# Substitutions in a minibinder against a Mucilaginibacter DinB family protein

The target is a DinB family protein from Mucilaginibacter. Its site is largely helical, centred on the stretch from alanine to isoleucine near the C-terminus and bordered by several loops. The starting minibinder has 71 residues and lays two helices across it.

Target sequence: MTTIAQKLQDSLQQILSNDPWYGPATYDIIENITFEAAYEVPQGSVHSIAGILLHMLGWTQEVTDRMQGQTAGEPAGGDWPDPGHPDDDKWKQLIADFKLANVTLAGVIQKFPGSKWDEPINDHRDPELGGKGVSYQALIEGLIQHHVYHSGQIALLNRIVG

Starting binder: DDDDDDEELELMEEMDEIFAEAMDILFEVFDDDDDDLDDEELMELFQQADAKANRFEEIMFRPFRRFRRRR

Computed backbone of the complex, before any changes:
């Protein structure tokens, strides 16, 4: 019998590193991008690949905090941190940080009380926008989707700049 | 049959639709056999996907909105 936690962990692992049905896994995509390409901002975009990965990292960390009961807010480094200048060590460290953040999240998912998955997160959103936070399960499903489509954006930008 | 659950279901359905539309735009990138698109066409696809992503993130992740409160 597969628990909700195990299903979510399997889905997260699948899209990050384990042969997703739609195409290459996130880690395969980002590890094949040069640091020069990662910091390019082509005409028509406001974000570089590194900017998108920083955005994904920040939201992974924010979701991890929400899983642990923190009031929903913006990631500590902001929604779209400035990637700064191109640097190979920085790019490699960003990839490593993103991987570590997802390992940390997987651990939080694994330990999450099974009776709480359908409970709302600690969110004080304006009632005009639905009035309640999403469930803890929906939050993780949303982060997985967030990883998938930003991975697609990264792959698309790499075809342009790479 | 709970009408209060209809709001959450509608939100989840909106998220799924946005995700599917974004993925339809991005599937061209995942198919390495299709080299017909030039950089301008790829950038247009990126911008369309980015617009969908912004709505998705507003629903799921948006910061607390102080400007919408009224006295």
């Amino acid at each position: 019998m597969t628990t909700i936690a195990q299903k979510l962990q399997d889905s997260l692992q699948q899209i990050l590193s384990n042969d997703p049905w739609y195409g290459p896994a996130t880690y395969d995509i980002i590890e094949n991008i040069t640091f020069e390409a990662a910091y390019e901002v082509p005409q028509g975009s406001v974000h570089s690949i590194a900017g998108i990965l920083l955005h994904m990292l920040g939201w992974t960390q924010e979701v991890t905090d929400r899983m642990q009961g923190q009031t929903a807010g913006e990631p500590a480094g902001g929604d779209w941190p400035d990637p700064g200048h191109p640097d190979d060590d920085k790019w490699k460290q960003l990839i490593a940080d993103f991987k570590l953040a997802n390992v940390t999240l997987a651990g939080v998912i694994q330990k999450f009380p099974g009776s709480k998955w359908d409970e709302p997160i600690n969110d004080h959103r304006d009632p005009e926008l639905g009035g309640k936070g999403v469930s803890y399960q929906a939050l993780i499903e949303g982060l997985i989707q967030h990883h998938v489509y930003h991975s697609g954006q990264i792959a698309l930008l790499n075809r342009i700049v790479g | 049959d709970d009408d209060d659950d209809d709001e959450e279901l509608e939100l989840m359905e909106e998220m799924d639709e946005i995700f599917a539309e974004a993925m339809d735009i991005l599937f061209e990138v995942f198919d390495d056999d299709d080299d017909d698109l030039d950089d301008e066409e790829l950038m247009e696809l990126f911008q369309q996907a980015d617009a969908k992503a912004n709505r998705f993130e507003e629903i799921m992740f948006r910061p607390f909105r102080r400007f919408r409160r009224r006295r």

Every structure and binding effect here is inferred by computation, not observed.

## Trial 1: p.Leu45Ile, p.Asp50Leu, p.Phe64Asn

After these substitutions, the binder is predicted to hold the target more loosely than the running best, still the starting design, does. On the second helix, Ile45 keeps the contact with target Leu156, but Leu50 cannot make the aspartate's hydrogen bond to target Gln153. In the tail, Asn64 gives up target His124. Either loss could contribute, and all three substitutions are dropped.

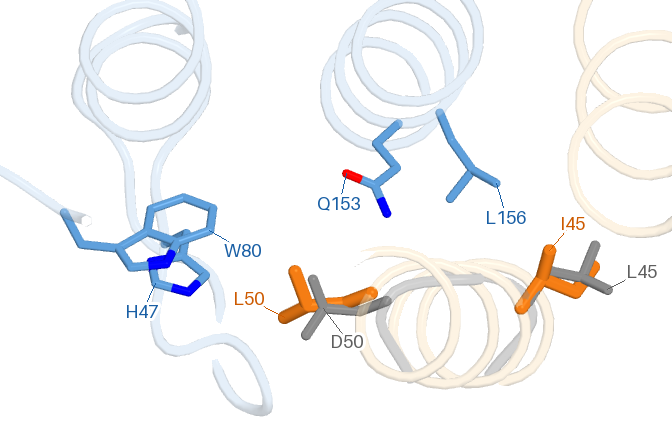
p.Asp50Leu and p.Leu45Ile near target His47, Gln153 and Leu156, with old side chains gray, new ones orange and target residues blue. The close-ups each come from a single predicted structure, whose polar contacts are dashed; only those that persist from model to model count as bonds in the text.

## Trial 2: p.Ala49Ser

Predicted binding, given p.Ala49Ser, rises. The second-helix alanine only grazes target Gln153, whereas serine hydrogen-bonds to it and makes a backbone hydrogen bond with target Tyr149. A small hydroxyl seems to suit this polar spot, even though binder Asp50 loses its own bond to Gln153. Ser49 is carried forward.

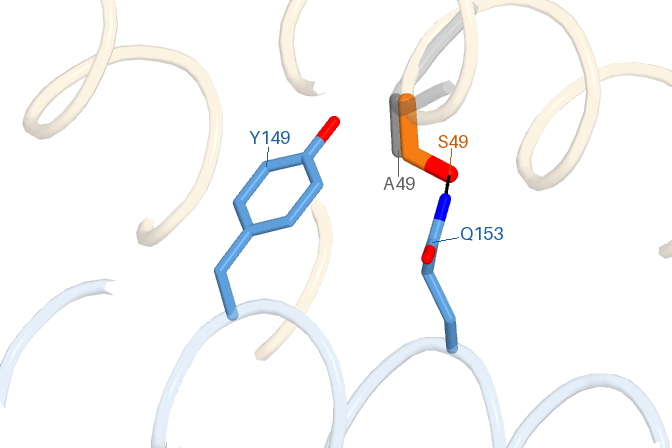
p.Ala49Ser with target Tyr149 and Gln153.

## Trial 3: p.Phe64Leu

Per the model, p.Phe64Leu moves binding neither up nor down. This tail position trades a glancing contact with target Arg125 for packing against target Asp126, suggesting that the ring adds little. The running best stands.

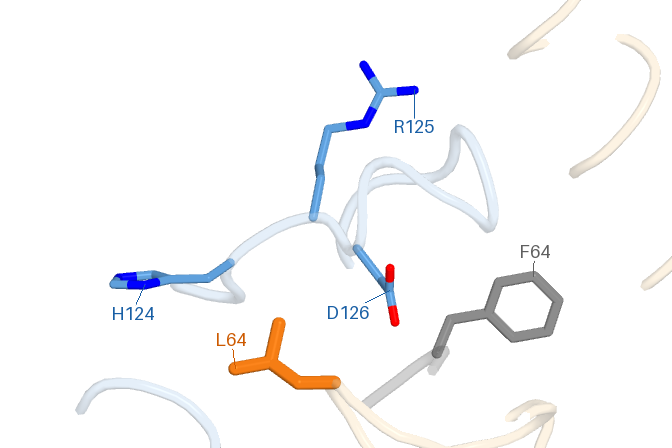
p.Phe64Leu near target His124, Arg125 and Asp126, with the old binder laid onto the new pose.

## Trial 4: p.Met60Ile

In the p.Met60Ile variant, the binder's modelled hold is stronger. Near the end of the second helix, methionine lies against target Ala138 and Gly142; isoleucine keeps Gly142 and reaches Val134 and Leu139. A branched, less flexible side chain plausibly fits this hydrophobic patch better, although a new salt bridge from binder Asp4 to target Lys132 may also help. Ile60 is kept.

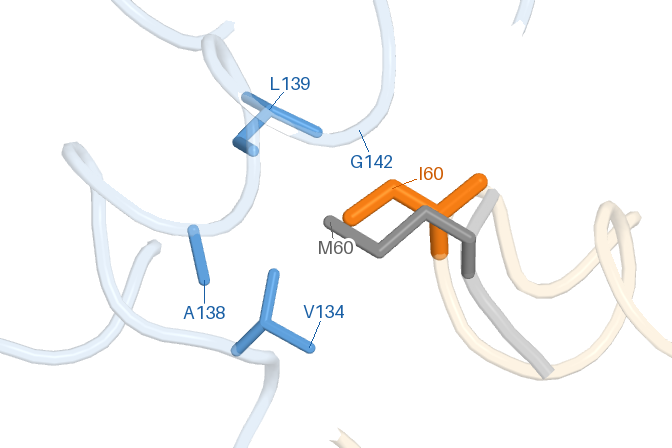
p.Met60Ile among target Val134, Ala138, Leu139 and Gly142.

## Trial 5: p.Ile18Leu, p.Phe30Tyr, p.Arg62Asn

This combination gives a predicted loss of affinity. On the first helix, Leu18 largely withdraws from target Tyr149, while Tyr30 keeps the phenylalanine's partners, target Pro24, Ile29 and Ala155. Asn62 removes a like charge beside target Arg125, but also loses a backbone hydrogen bond to it. The cause cannot be isolated, and none is retained.

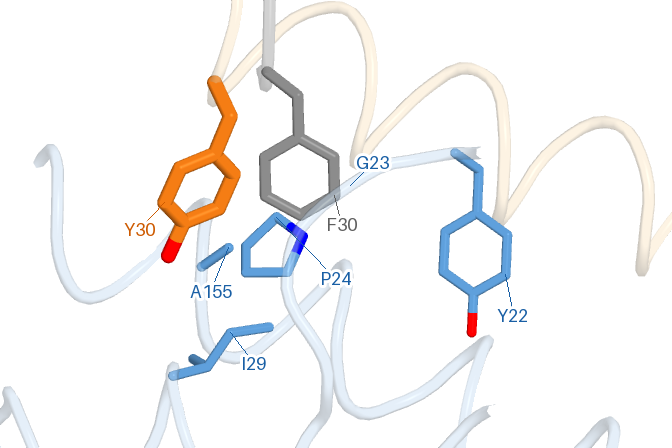
p.Phe30Tyr beside target Tyr22, Pro24, Ile29 and Ala155.

## Trial 6: p.Asp1Ser

With p.Asp1Ser, the binder is expected to grip about the same. Neither residue makes a lasting target contact from the N-terminus, so Asp1 stays.

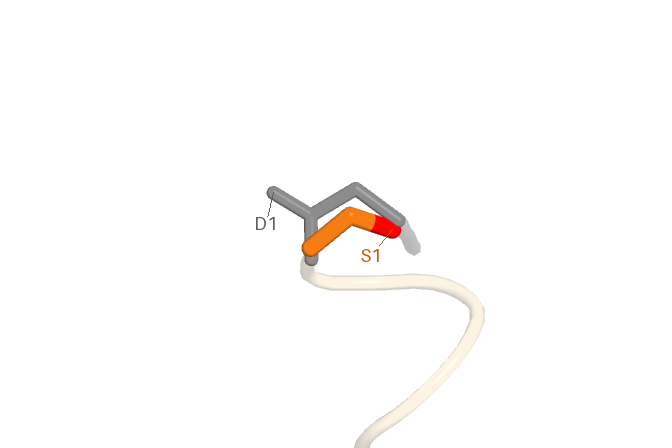
p.Asp1Ser, with no target residue near enough to draw.

## Trial 7: p.Phe64Pro

After p.Phe64Pro, the modelled binder holds about as tightly as the running best. Proline, like phenylalanine, only brushes target Arg125, so there is apparently little to lose. It is not adopted.

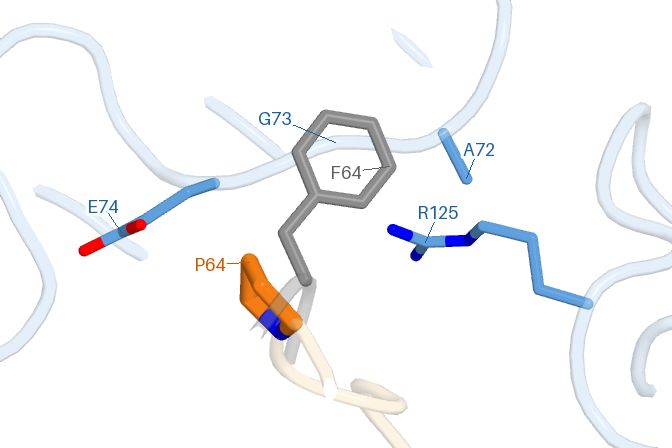
p.Phe64Pro near target Glu74 and Arg125.

## Trial 8: p.Phe19Ser, p.Met43Thr, p.Lys52Met

Predicted binding, given these three, drops sharply. In the running best, first-helix Phe19 covers target Gln145 and Val148, second-helix Met43 nestles against target Pro42, Gly44, Ser45 and Ile160, and Lys52 skims target Tyr149. The variant cannot be placed reliably, so its contacts are unknown. Making two well-packed hydrophobic side chains small and polar is the likely problem, and the set is discarded.

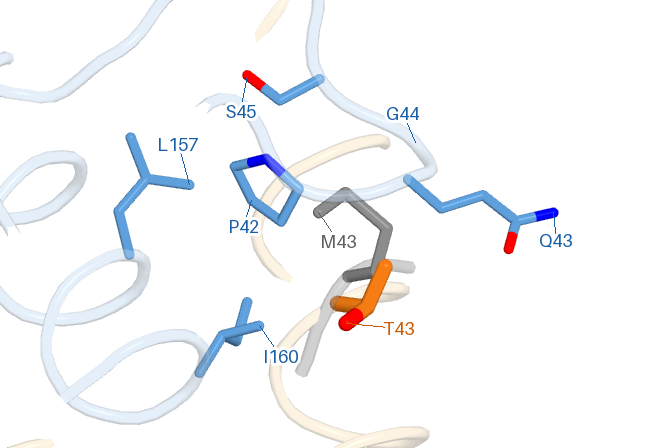
p.Met43Thr with target Pro42, Gly44, Ser45 and Ile160.

## Trial 9: p.Glu8Ser, p.Phe19Leu, p.Lys52Arg

Per the model, this set moves binding downward. Ser8 loses a faint first-helix contact with target Ser135, and Arg52 settles against target Tyr149. Leu19 keeps target Gln145 but no longer reaches Val148, which may outweigh the arginine's added packing. The running best is unchanged.

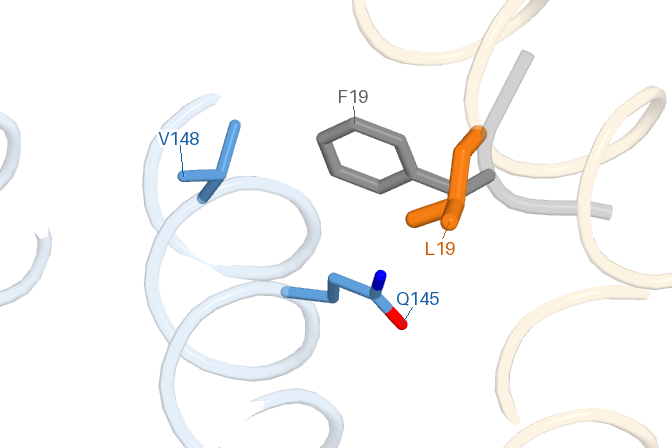
p.Phe19Leu with target Gln145 and Val148.

## Trial 10: p.Leu42His, p.Arg62Gly, p.Phe67Tyr

In this variant, the predicted hold is stronger. On the second helix, His42 meets the same target residues as leucine, Leu156, Arg159 and Ile160, and tail position 67 stays free of the target. Gly62 gives up the backbone bond to target Arg125 and removes the neighbouring positive charge. Relieved repulsion could help, but Asn62 also removed it in a losing combination, so the credit is uncertain. Binder Leu26 additionally gains target Tyr149 and Gln153. All three go forward.

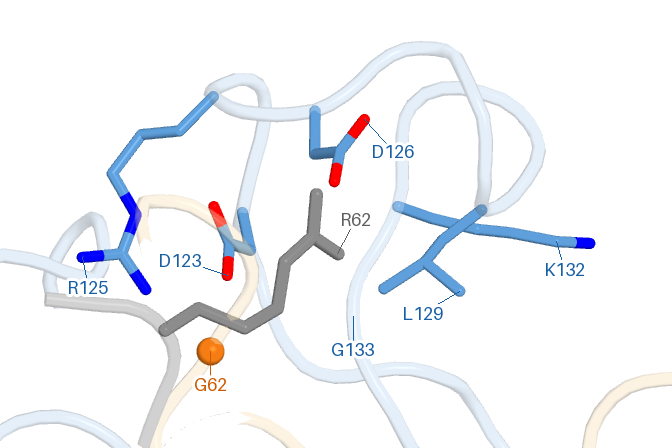
p.Arg62Gly near target Asp123, Arg125 and Asp126.

## Trial 11: p.Phe19Trp, p.Leu45Phe, p.Phe46Tyr

These substitutions bring a large predicted loss of affinity. Trp19 still meets target Gln145 and Val148, and Phe45 still meets Leu156, but second-helix Tyr46 loses target Ile52 and Leu156. Binder Met23 and Leu26 also change partners. Three enlarged side chains may crowd the interface, or the new hydroxyl may sit poorly among hydrophobic neighbours. None is kept.

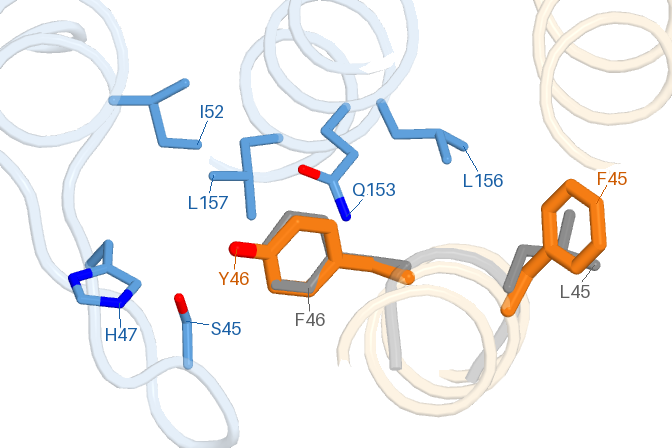
p.Phe46Tyr and p.Leu45Phe with target Ser45, Ile52, Gln153, Leu156 and Leu157.

## Trial 12: p.Ala22Leu

With p.Ala22Leu, the binder is predicted to grip better. Both residues touch target Tyr149 from the first helix, but leucine presumably covers more of the ring. Binder Glu57 gains a hydrogen bond to that tyrosine, while Ser49 and Ala53 lose their backbone bonds with it, so the surroundings rearrange too. Leu22 joins the running best.

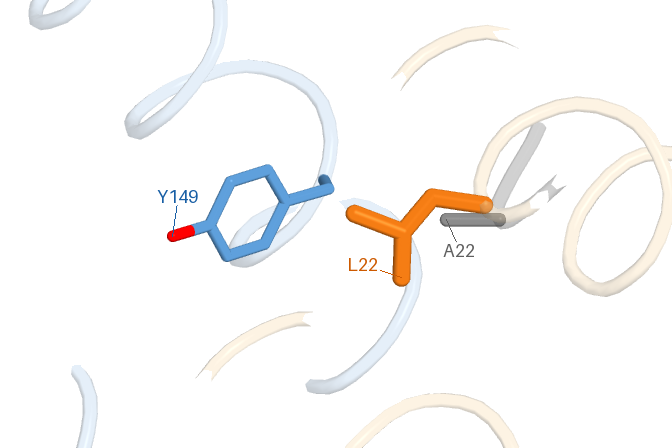
p.Ala22Leu against target Tyr149.

## Trial 13: p.Phe64Pro

After p.Phe64Pro on this newer background, the computed hold is about as tight as before. Phenylalanine now rests on target Lys132 and Gly133, while proline only grazes target Glu74. That packing appears dispensable, and the running best stands.

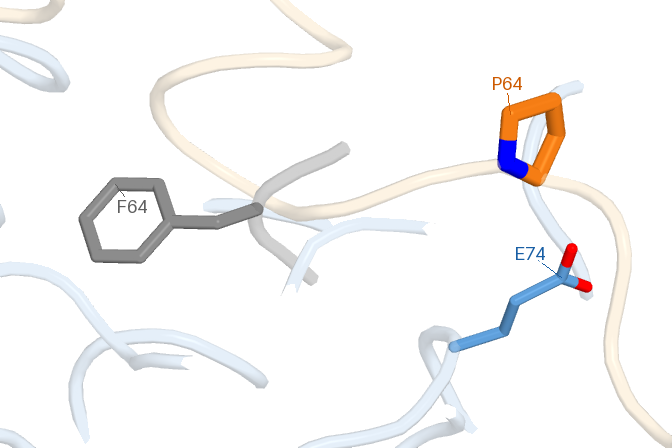
p.Phe64Pro near target Glu74, with the old binder laid onto the new pose.

## Trial 14: p.Arg65Ala

Predicted binding, given p.Arg65Ala, stays level. The tail arginine's fleeting contacts with target Asp126 and Leu129 vanish at no evident cost. Alanine is not taken up.

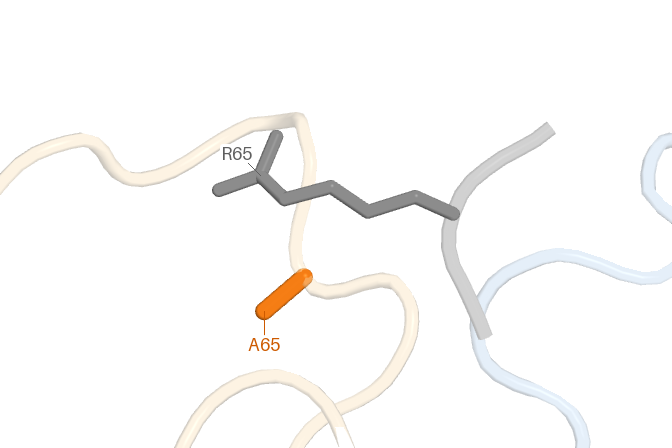
p.Arg65Ala, with the old binder laid onto the new pose and no target residue near enough to draw.

## Trial 15: p.Asp1Ser

Per the model, p.Asp1Ser again shifts binding in neither direction. The N-terminus has no stable target partner with either residue, and aspartate remains.

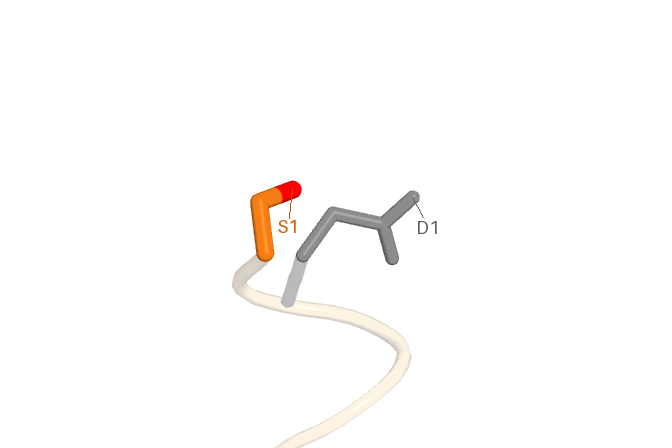
p.Asp1Ser, with no target residue within drawing distance.

## Trial 16: p.Met12Ala, p.Phe19His, p.Phe61Val

In this variant, the predicted hold is far weaker. Binder Met12 had only skimmed target Val134 and Ala138, but Phe19 covered Gln145 and Val148, and Phe61, ending the second helix, sat among target Trp59, Val63, Leu143 and His146. No trustworthy binding arrangement emerges. Valine probably underfills that pocket, and histidine may be too polar for position 19. The set is dropped.

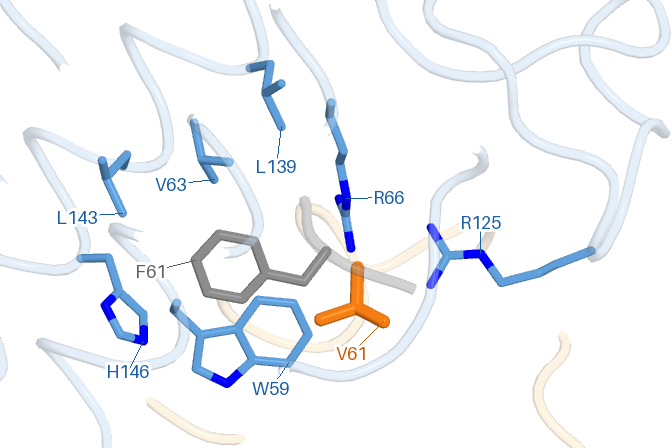
p.Phe61Val with target Trp59, Val63, Leu143 and His146.

## Trial 17: p.Pro63Gly

For p.Pro63Gly, predicted affinity is on a par with the running best. The tail proline leans on target Arg125, whereas glycine just brushes it and Asp123. Neither the packing nor the rigidity seems important, and Pro63 stays.

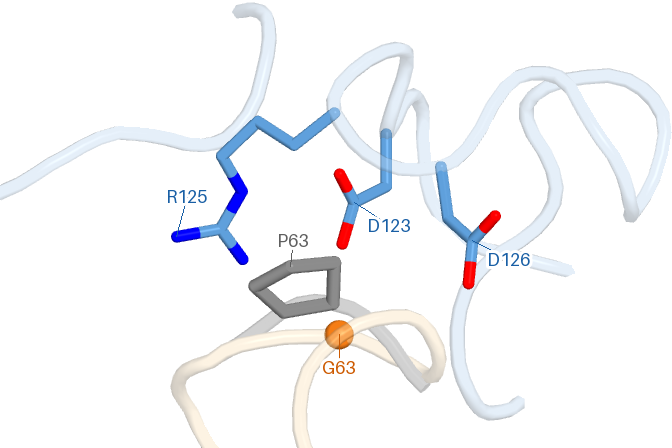
p.Pro63Gly near target Asp123, Arg125 and Asp126.

## Trial 18: p.Phe64Ser

With p.Phe64Ser, the binder is expected to grip much the same. Serine leaves target Lys132 and Gly133 for a slight contact with Glu74, again suggesting an undemanding position. It is not carried forward.

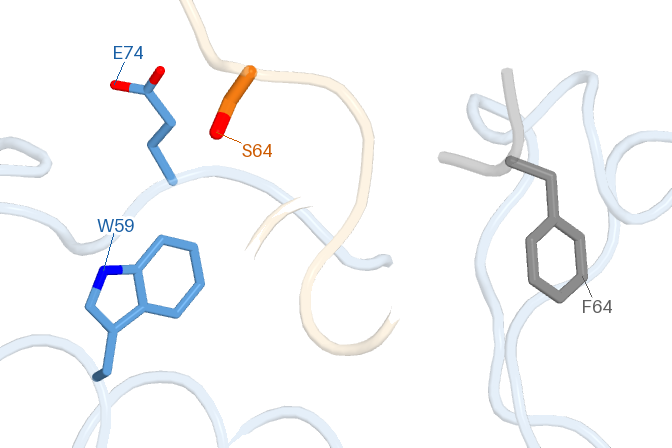
p.Phe64Ser near target Trp59 and Glu74, with the old binder laid onto the new pose.

## The final design and what the target wants

The overall best is the trial 12 design, carrying p.Ala22Leu, p.Leu42His, p.Ala49Ser, p.Met60Ile, p.Arg62Gly and p.Phe67Tyr. Its interface is confidently modelled, and it is predicted to bind far better than the start.

Final binder: DDDDDDEELELMEEMDEIFAELMDILFEVFDDDDDDLDDEEHMELFQQSDAKANRFEEIIFGPFRRYRRRR

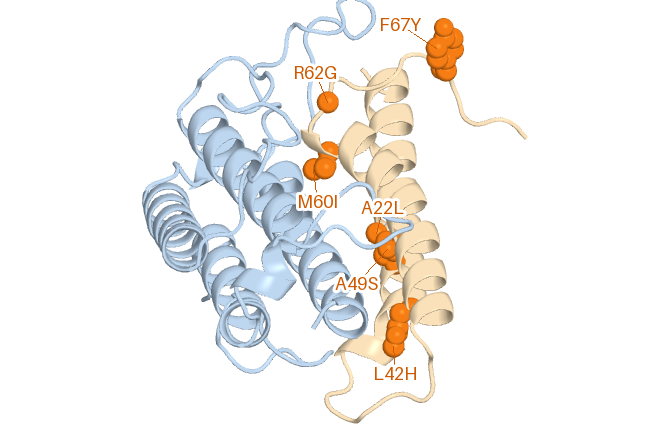
The final complex, with the target pale blue, the binder pale orange and side chains differing from the start as orange spheres.

The predictions favor hydrophobic coverage of the target's C-terminal helix, with a few well-placed polar groups. Single substitutions support leucine at binder position 22 against target Tyr149, a small hydroxyl at 49 for target Gln153, and isoleucine at 60 beside target Val134, Leu139 and Gly142. Binder Met23, Leu26, Val29 and Phe30 extend the packing, and Glu57 hydrogen-bonds to target His55, His146, Tyr149 and His150, though none of these is tested alone.

The predictions also favor keeping phenylalanine at binder positions 19, 46 and 61 and methionine at 43. Shrinking or adding polarity to these anchors, or enlarging several interface residues at once, looks best avoided, with the caveat that this evidence comes entirely from combinations. The binder's first residue and tail positions 63 to 65 tolerate every single substitution tried, and offer no predicted gain.